# Side-chain preferences at a minibinder interface with a Roadblock/LAMTOR2 domain

## The target and its site

The target is a Roadblock/LAMTOR2 domain-containing protein from the TACK group of archaea, and the sequence used may represent a single domain of it. Its site comprises the edge of a β-sheet, a neighbouring helical face and the loop that joins them.

Target sequence: MGQEERDFLQKLCDSILNSDKAVRFAGVINNEGKLLIGRYRADIPVPLIKANTEGDTKATSFYSAYQALAINKKFEPDLGQIRFQMTEFDKVTLVSVPLTATNDRFLCISVDAPTYHERVIPKILDIIG

Starting minibinder, 70 residues: MSEEKFEKIANAVESLLKSKGYDVKGRGRTSIHTDSEVILVTAVEVSDGKLFSEETIDEVYEAIKKILSE

Co-folded model of the target and the binder:
């Protein structure tokens, strides 16, 4: 990943984190499940996320969301392009957004549960453009 | 989609992944948003970062698709 792309993705994730107090994490995962960029909200006591080829194993929920997105994209011939998917767990809601037509960049966002998704999702989609 | 169908999908996906050796931790309600519709399915949480093979992805997809068409 080049420096210009890294700067762009970092600014995107920062904008998403600042868009609503319920946003806990914003990051970008590639098509191999590697976390390329990721930041938690400043008040969350989280481990340091390091960019490497294997990703951060402590982000298991985001990895599971990526796996679900990979399965769900098989539906696209029947349903059309997936704009986003949202998975609700007991303590967190995960939002996954394909960022490119080639499906090599996926935005992964976690939001506090319970959260009024009608408040948060439109803000995220507006930032993505 | 009925709660019965949702539970059937969740059970089938969990059973399939467990049979392939994954440690299934839980399930979540997933909504897929496209241009024309919103589809409710199940996401299954597994405990590690082990990637699904393309074969596994296809098998899970076919299991979900079969139940959705019933």
């Amino acid at each position: 990943m080049g420096q210009e792309e890294r700067d762009f993705l970092q600014k995107l994730c920062d904008s998403i984190l600042n868009s609503d107090k319920a946003v806990r994490f914003a990051g970008v995962i590639n098509n191999e499940g590697k976390l390329l960029i990721g930041r938690y909200r400043a008040d969350i006591p989280v481990p340091l996320i390091k960019a490497n080829t294997e990703g951060d194993t402590k982000a298991t929920s985001f990895y599971s969301a990526y796996q679900a997105l990979a399965i769900n994209k098989k539906f696209e011939p029947d349903l059309g392009q997936i704009r986003f998917q949202m998975t609700e767990f007991d303590k967190v809601t995960l939002v996954s957004v394909p960022l490119t037509a080639t499906n090599d960049r996926f935005l992964c966002i976690s939001v506090d549960a319970p959260t009024y998704h009608e408040r948060v999702i439109p803000k995220i989609l507006d930032i993505i453009g | 989609m009925s709660e019965e169908k949702f539970e059937k999908i969740a059970n089938a996906v969990e059973s399939l992944l467990k049979s392939k050796g994954y440690d299934v931790k839980g399930r979540g309600r997933t909504s897929i948003h496209t241009d024309s519709e919103v589809i409710l399915v199940t996401a299954v949480e597994v405990s590690d970062g082990k990637l699904f093979s393309e074969e596994t992805i296809d098998e899970v997809y076919e299991a979900i698709k079969k139940i959705l068409s019933e």

The binder's first strand pairs through its backbone with target Arg83 to Glu88, while a binder loop and the second helix cover the target's helical face from Tyr63 to Phe75. Each mutant is made from, and compared with, the best design so far, called the incumbent. All structures and binding changes come from a structure prediction model's assessment of each interface, not from measurement.

## The paired strand and its neighbours

The first mutant changes binder Glu3 to Arg, His33 to Arg and Asp35 to Asn, and is predicted to bind worse. Position 3 makes no lasting contact, and Arg33 preserves the strand pairing. Asn35, however, gives up the salt bridge to target Arg83 just as Arg33 brings a positive charge against it, which suggests an electrostatic penalty.

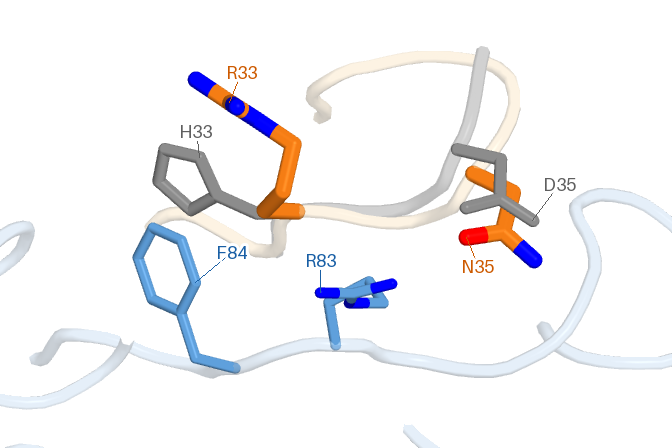
His33 to Arg and Asp35 to Asn beside target Arg83 and Phe84, with old side chains gray, new ones orange and target residues blue. In every panel, a dashed line is a polar contact in that particular model; the text counts only contacts that most of the models share.

Substituting binder Thr34 to Asp and Phe52 to His is predicted to impair binding severely. Thr34 had rested on target Leu79 and Gln81, and Phe52 on target Gln67 and Ile71. The mutant cannot be placed reliably, so its contacts are unknown, but more polar groups may suit these partly nonpolar surfaces poorly.

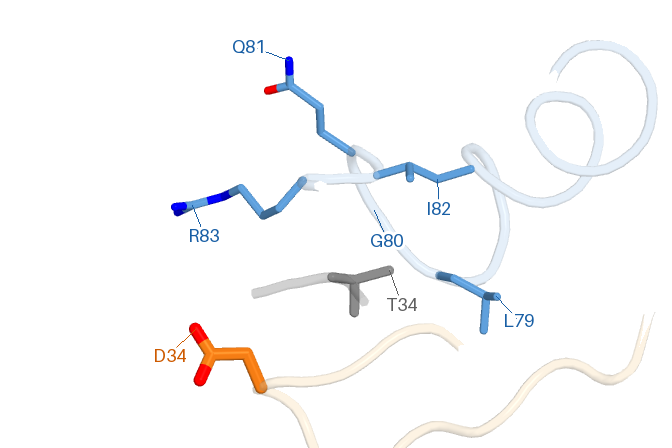
Thr34 to Asp, overlaid on the earlier pose, near target Leu79, Gln81 and Ile82.

Binder Thr34 to Phe with Ala43 to Gln is predicted to boost binding greatly. The phenyl ring retains target Leu79 and Gln81 and also reaches Phe75, Glu76, Gly80 and Ile82, apparently filling the corner between helix and strand. Gln43 lies against target Ala68 and Thr87, which alanine hardly reached, and hydrogen-bonds to Thr87. Either substitution could carry the gain, and both pass into the new incumbent.

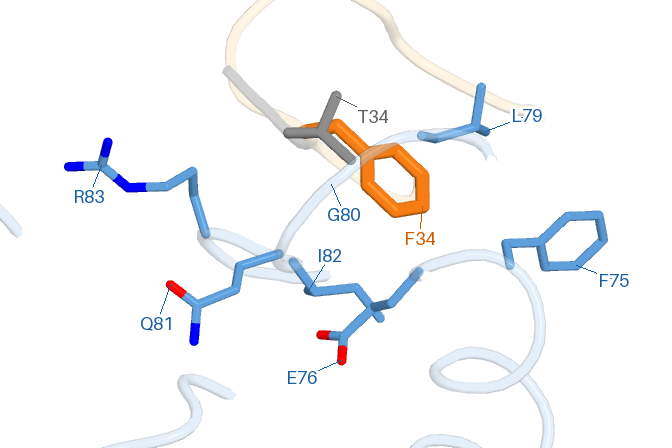
Thr34 to Phe among target Phe75, Glu76, Leu79 and Ile82.

A mutant carrying Glu45 to Gly and Val60 to Tyr is predicted to bind worse. Glycine gives up contact with target Ala59 and Phe89 and may loosen the binder's second strand. Tyr60 meets only target Ile71, as valine did, and binder Glu54 loses its salt bridge to target Lys74.

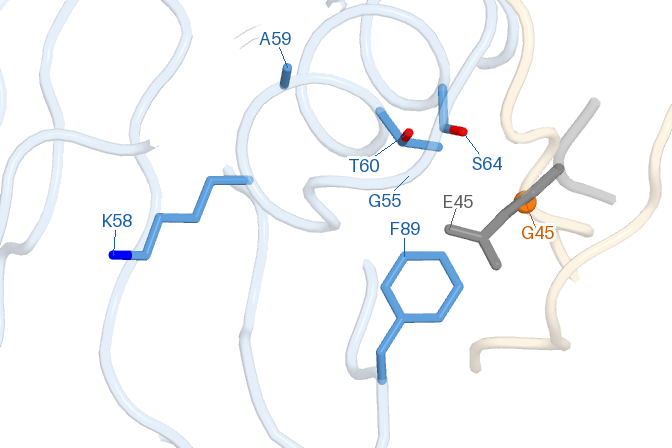
Glu45 to Gly near target Ala59, Ser64 and Phe89.

Together, binder Arg29 to Ala, Ile32 to Leu and Asp58 to Arg are predicted to be strongly deleterious. Ala29 keeps the backbone bond to target Glu88, and Leu32 keeps isoleucine's partners while adding target Gln85. The clearest loss is the salt bridge from position 58 to target Lys74, making charge reversal a plausible cause, though it is not tested alone.

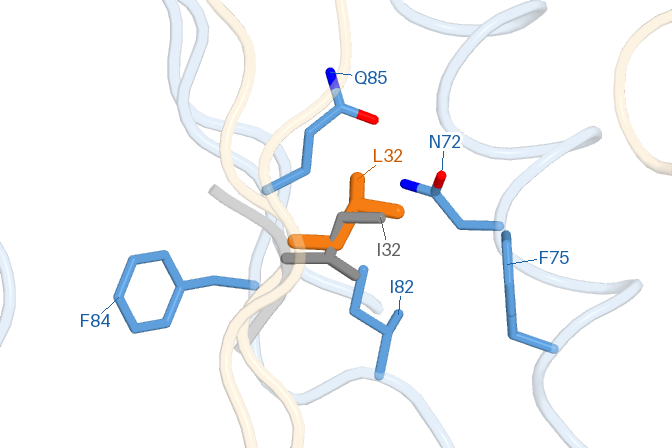
Ile32 to Leu among target Asn72, Phe75, Ile82 and Gln85.

## The helical face and the adjoining sheet

Changing binder Glu37 to Arg, Leu51 to Glu and Leu68 to Ala is predicted to diminish binding sharply. Glu37 only grazed target Leu79, whereas Leu51 lay on target Tyr63 and Tyr66, and Leu68 on target Phe75. No dependable pose emerges, but stripping hydrophobic cover from these aromatic rings may be costly.

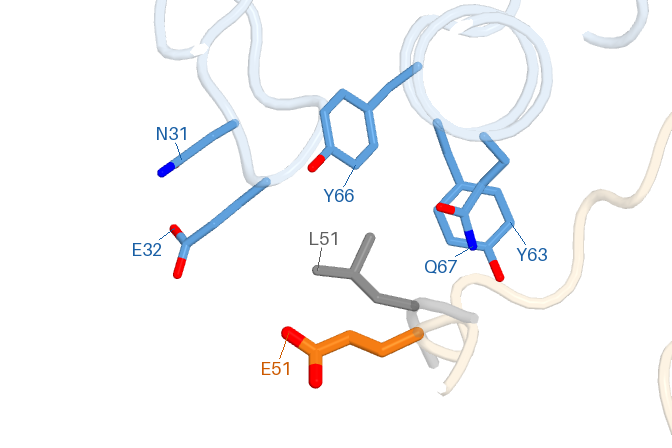
Leu51 to Glu, overlaid on the earlier pose, near target Glu32, Tyr63 and Tyr66.

With Tyr61 to Arg and Ile64 to Pro, the binder is predicted to bind far worse. Tyr61 had covered target Lys74 and Phe75, while Ile64 made only glancing contact. The new arrangement is uncertain. Proline lacks the amide hydrogen that a helix needs, so the damage may extend to the binder's fold.

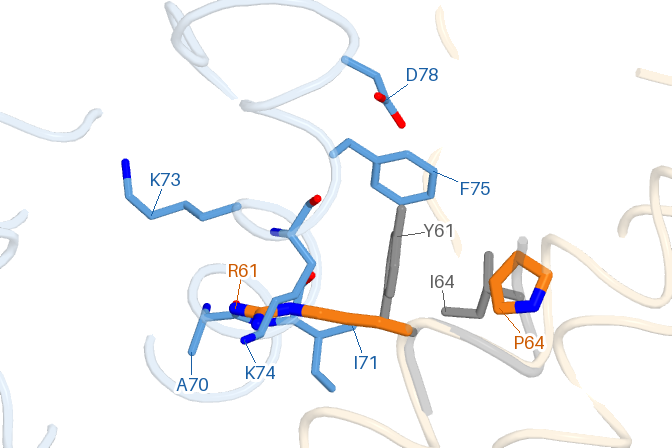
Tyr61 to Arg and Ile64 to Pro, overlaid on the earlier pose, facing target Ile71, Lys74 and Phe75.

Binder Phe34 to Thr with Gln43 to Asn is predicted to impair binding greatly. Threonine hydrogen-bonds to the backbone of target Leu79 but covers only Leu79 and Gln81. Asparagine, a methylene shorter than glutamine, still touches target Ala68 but loses Thr87. Reach may matter at both positions.

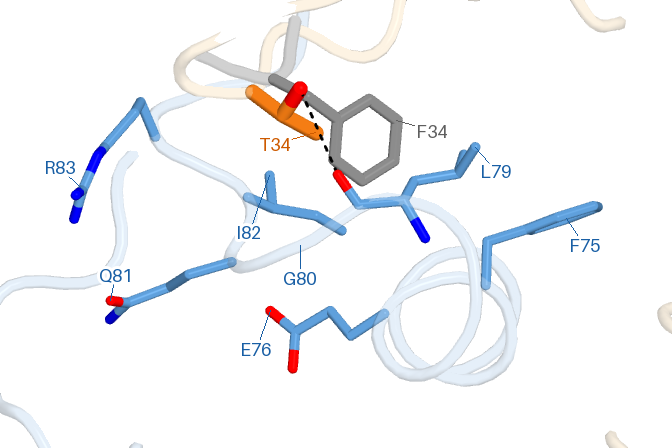
Phe34 to Thr among target Phe75, Leu79, Gln81 and Ile82.

The combination of binder Gly28 to Lys, His33 to Trp and Glu45 to Val is predicted to be highly deleterious. Lys28 settles against target Thr87 and Phe89, and Trp33 adds target His117, but Val45 loses target Ala59 and Phe89. The backbone bond between binder Arg29 and target Glu88 also disappears, suggesting that the added contacts come with a shifted strand pairing.

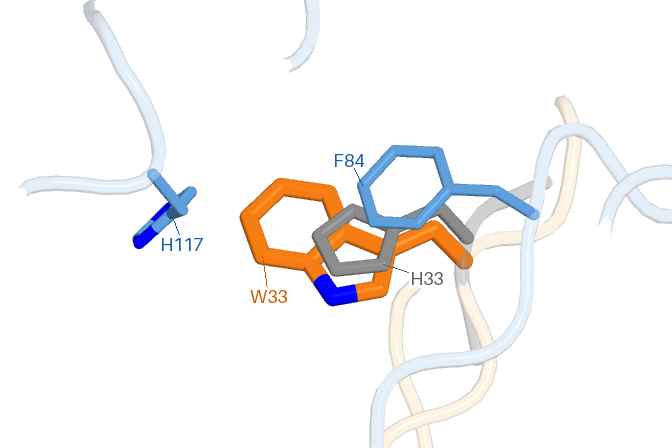
His33 to Trp beside target Phe84 and His117.

A mutant with Ile39 to Lys and Phe52 to His is predicted to bind much worse. Lys39 stays on target Leu79, bringing a charge near a nonpolar side chain. His52 keeps target Gln67 but loses Ile71, consistent with imidazole being a poor stand-in for the more hydrophobic phenyl ring.

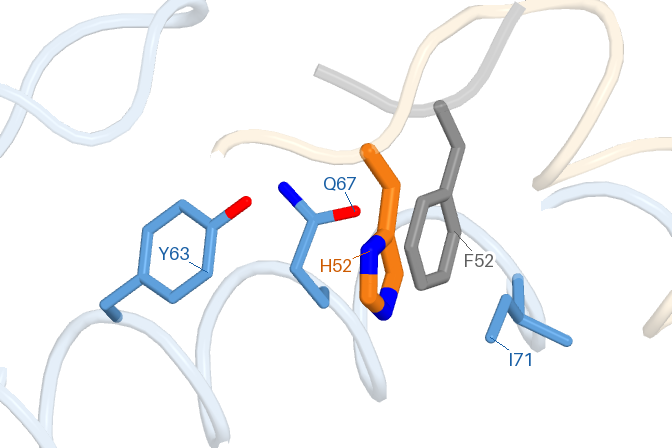
Phe52 to His near target Tyr63, Gln67 and Ile71.

Substituting binder Leu51 to Val and Ile57 to Glu is predicted to diminish binding. The shorter valine holds target Tyr63 but not Tyr66, and Glu57 holds target Ile71 but not Ala70 or Lys74. The new acid forms no salt bridge with that lysine, and binder Glu54 loses its own, so position 57 seems better suited to nonpolar packing.

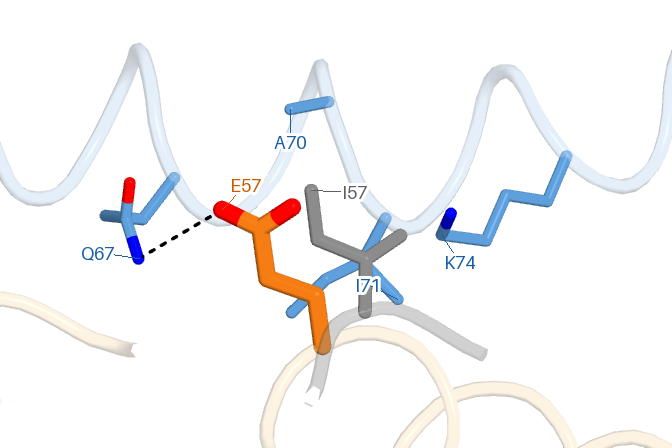
Ile57 to Glu facing target Ala70, Ile71 and Lys74.

## The sheet edge and the flanking loops

Binder Ile32 to Arg, Phe34 to Ile and Tyr61 to Trp are jointly predicted to impair binding severely. The replaced residues all touched target Phe75. Without a trustworthy pose the cause stays open, although inserting a charge while reshaping its neighbours could disrupt this hydrophobic cluster.

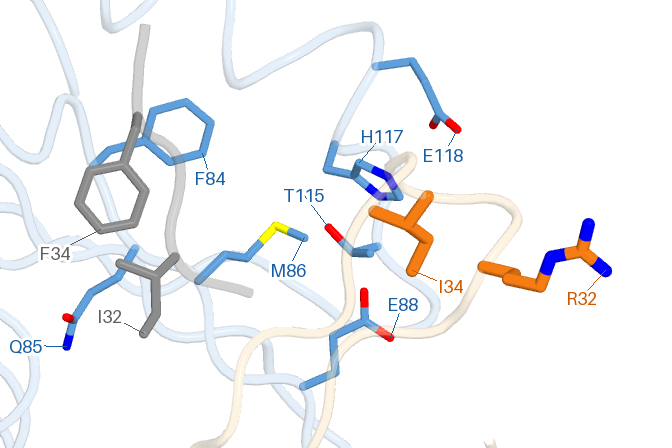
Phe34 to Ile and Ile32 to Arg, overlaid on the earlier pose, with target Phe84, Gln85, Met86 and His117.

Pairing binder Arg27 to Ile with His33 to Trp is predicted to diminish binding greatly. Position 27 loses only a marginal contact with target Phe89, and Trp33 reproduces histidine's backbone bonds and its contact with target Phe84. Nearby packing shifts, with binder Phe34 leaving target Gly80, but the contacts do not explain so large an effect.

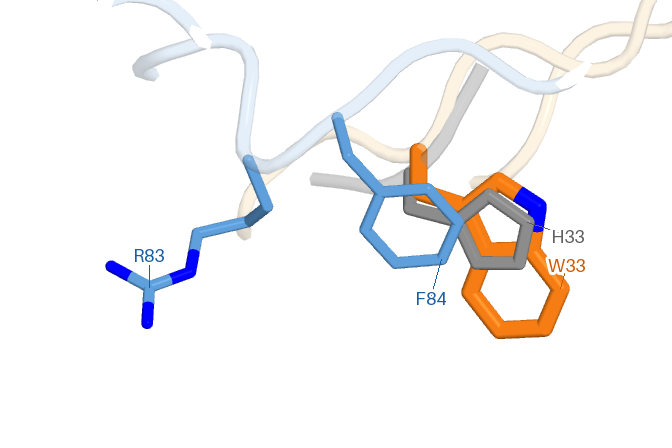
His33 to Trp beside target Arg83 and Phe84.

Binder Arg27 to Val with Phe52 to Leu is predicted to be neutral, and the incumbent stands. Val27 brushes target Phe89 as arginine did, and Leu52 retains target Gln67 and Ile71. An aromatic ring therefore appears dispensable at position 52 if a hydrophobic side chain spans the same patch.

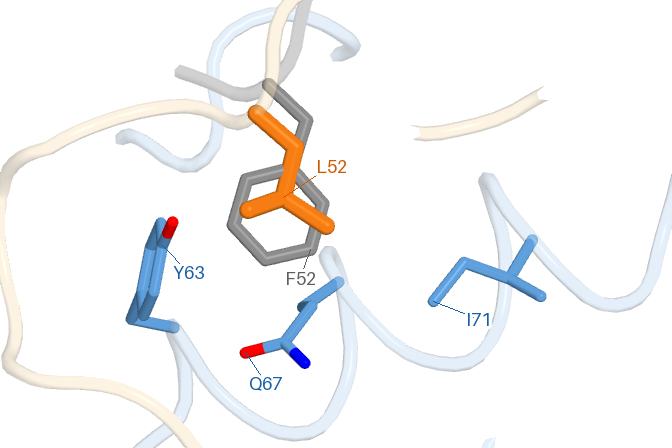
Phe52 to Leu near target Tyr63, Gln67 and Ile71.

The mutant combining Phe34 to Glu and Gln43 to Val is predicted to bind far worse. Of the ring's partners, Glu34 keeps only target Leu79, probably because a carboxylate fits this largely nonpolar corner poorly. Val43 touches target Ala68 but cannot replace the hydrogen bond to Thr87. Binder Asp35 also loses its salt bridge to target Arg83.

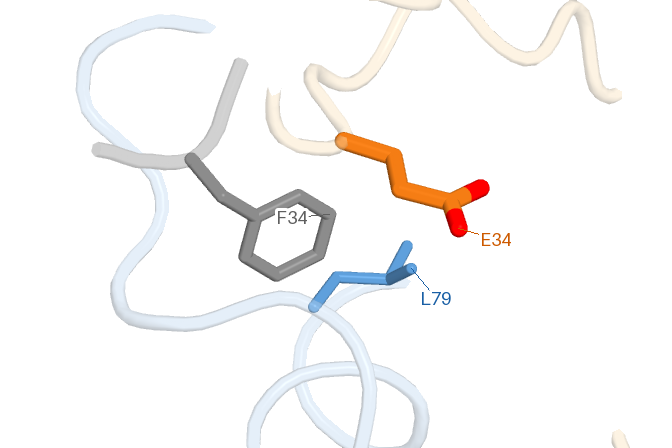
Phe34 to Glu beside target Leu79, with the old binder overlaid on the new pose.

Changing binder Glu45 to Trp and Val46 to Tyr is predicted to be strongly deleterious. Trp45 stays on target Phe89 and trades Ala59 for Thr60 and Ser61. Tyr46 merely skims the surface and loses valine's backbone hydrogen bond to target Ser64. Adjacent bulky rings may displace the binder, since contacts change as far away as target Gly80 and Arg83.

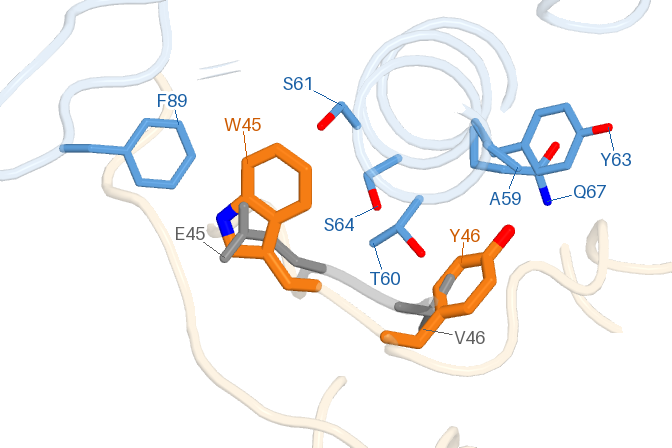
Glu45 to Trp and Val46 to Tyr near target Thr60, Ser61, Ser64 and Phe89.

Binder His33 to Asp, Glu45 to Lys and Phe52 to Thr together are predicted to impair binding sharply. Asp33 gains a salt bridge to target Arg83, but binder Asp35 loses its own. Lys45 retains target Phe89 without Ala59, and Thr52 hydrogen-bonds to target Gln67 but leaves Ile71. The new polar contacts apparently fail to offset these losses.

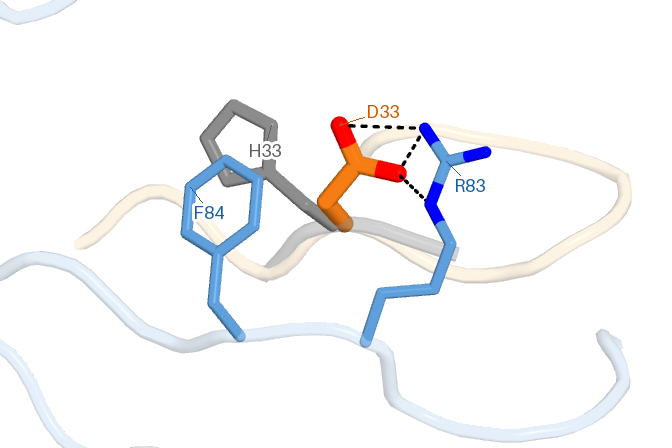
His33 to Asp beside target Arg83 and Phe84.

Substituting binder Val41 to Thr and Gly49 to Ala is predicted to improve binding, and this mutant becomes the incumbent. Thr41, like valine, scarcely reaches target Asn72. Ala49 makes a backbone hydrogen bond to target Tyr63, which the previous incumbent's glycine only brushed. Alanine may steady the loop, although the two contributions cannot be separated.

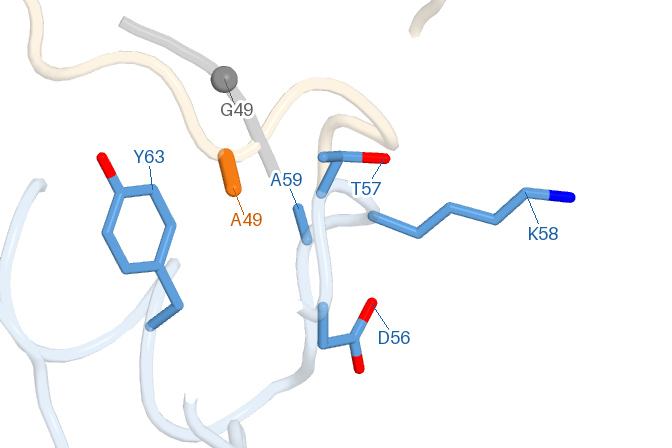
Gly49 to Ala near target Asp56, Thr57, Lys58, Ala59 and Tyr63.

With Ile32 to Val, Glu37 to Asp and Phe52 to Tyr, the binder is predicted to bind better, and all three are kept. Val32 holds target Asn72 and Ile82 but releases Phe75, while Tyr52 preserves target Gln67 and Ile71. Asp37 settles on target Leu79 as binder Ile39 leaves it, and binder Asp35 gains a backbone bond to target Gln81. A closer-fitting loop may help, but that bond also appears in deleterious mutants and cannot alone explain the result.

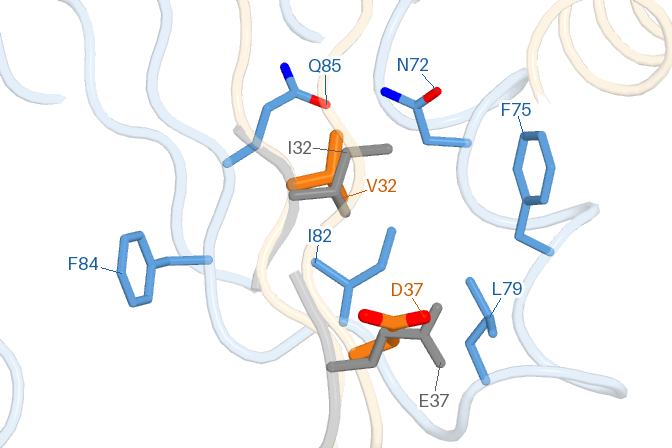
Ile32 to Val and Glu37 to Asp among target Asn72, Phe75, Leu79 and Ile82.

## The interface as a whole

This last incumbent is the best design overall and is predicted to bind far better than the start. It carries Ile32 to Val, Thr34 to Phe, Glu37 to Asp, Val41 to Thr, Ala43 to Gln, Gly49 to Ala and Phe52 to Tyr.

Final sequence: MSEEKFEKIANAVESLLKSKGYDVKGRGRTSVHFDSDVILTTQVEVSDAKLYSEETIDEVYEAIKKILSE

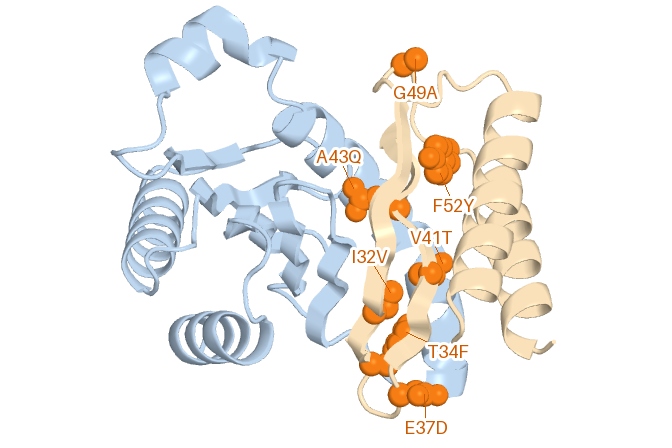
The final complex, with the target pale blue, the binder pale orange and side chains that differ from the start as orange spheres.

Because every mutant combines substitutions, preferences at single positions remain inferences. The predictions favor a binder strand, residues 29 to 33, paired with the target's sheet edge and carrying a β-branched hydrophobic residue at position 32. The largest gain joins Phe34, in the corner formed by target Phe75, Leu79 and Ile82, with Gln43, which is long enough to hydrogen-bond to target Thr87.

On the helical face, they favor binder Leu51 against target Tyr63 and Tyr66, and Phe, Leu or Tyr at position 52 reaching target Ile71. Binder Ile57, Tyr61 and Leu68 supply nonpolar cover from target Ala70 to Phe75, while acids at binder positions 54 and 58 pair with target Lys74.

The predictions disfavor designs with charges at binder positions 32, 34, 39, 51 or 57, small polar residues at 52, a positive charge at 58 or proline in the second helix. They also favor retaining binder His33 and Glu45, since every mutant replacing either is predicted to bind worse.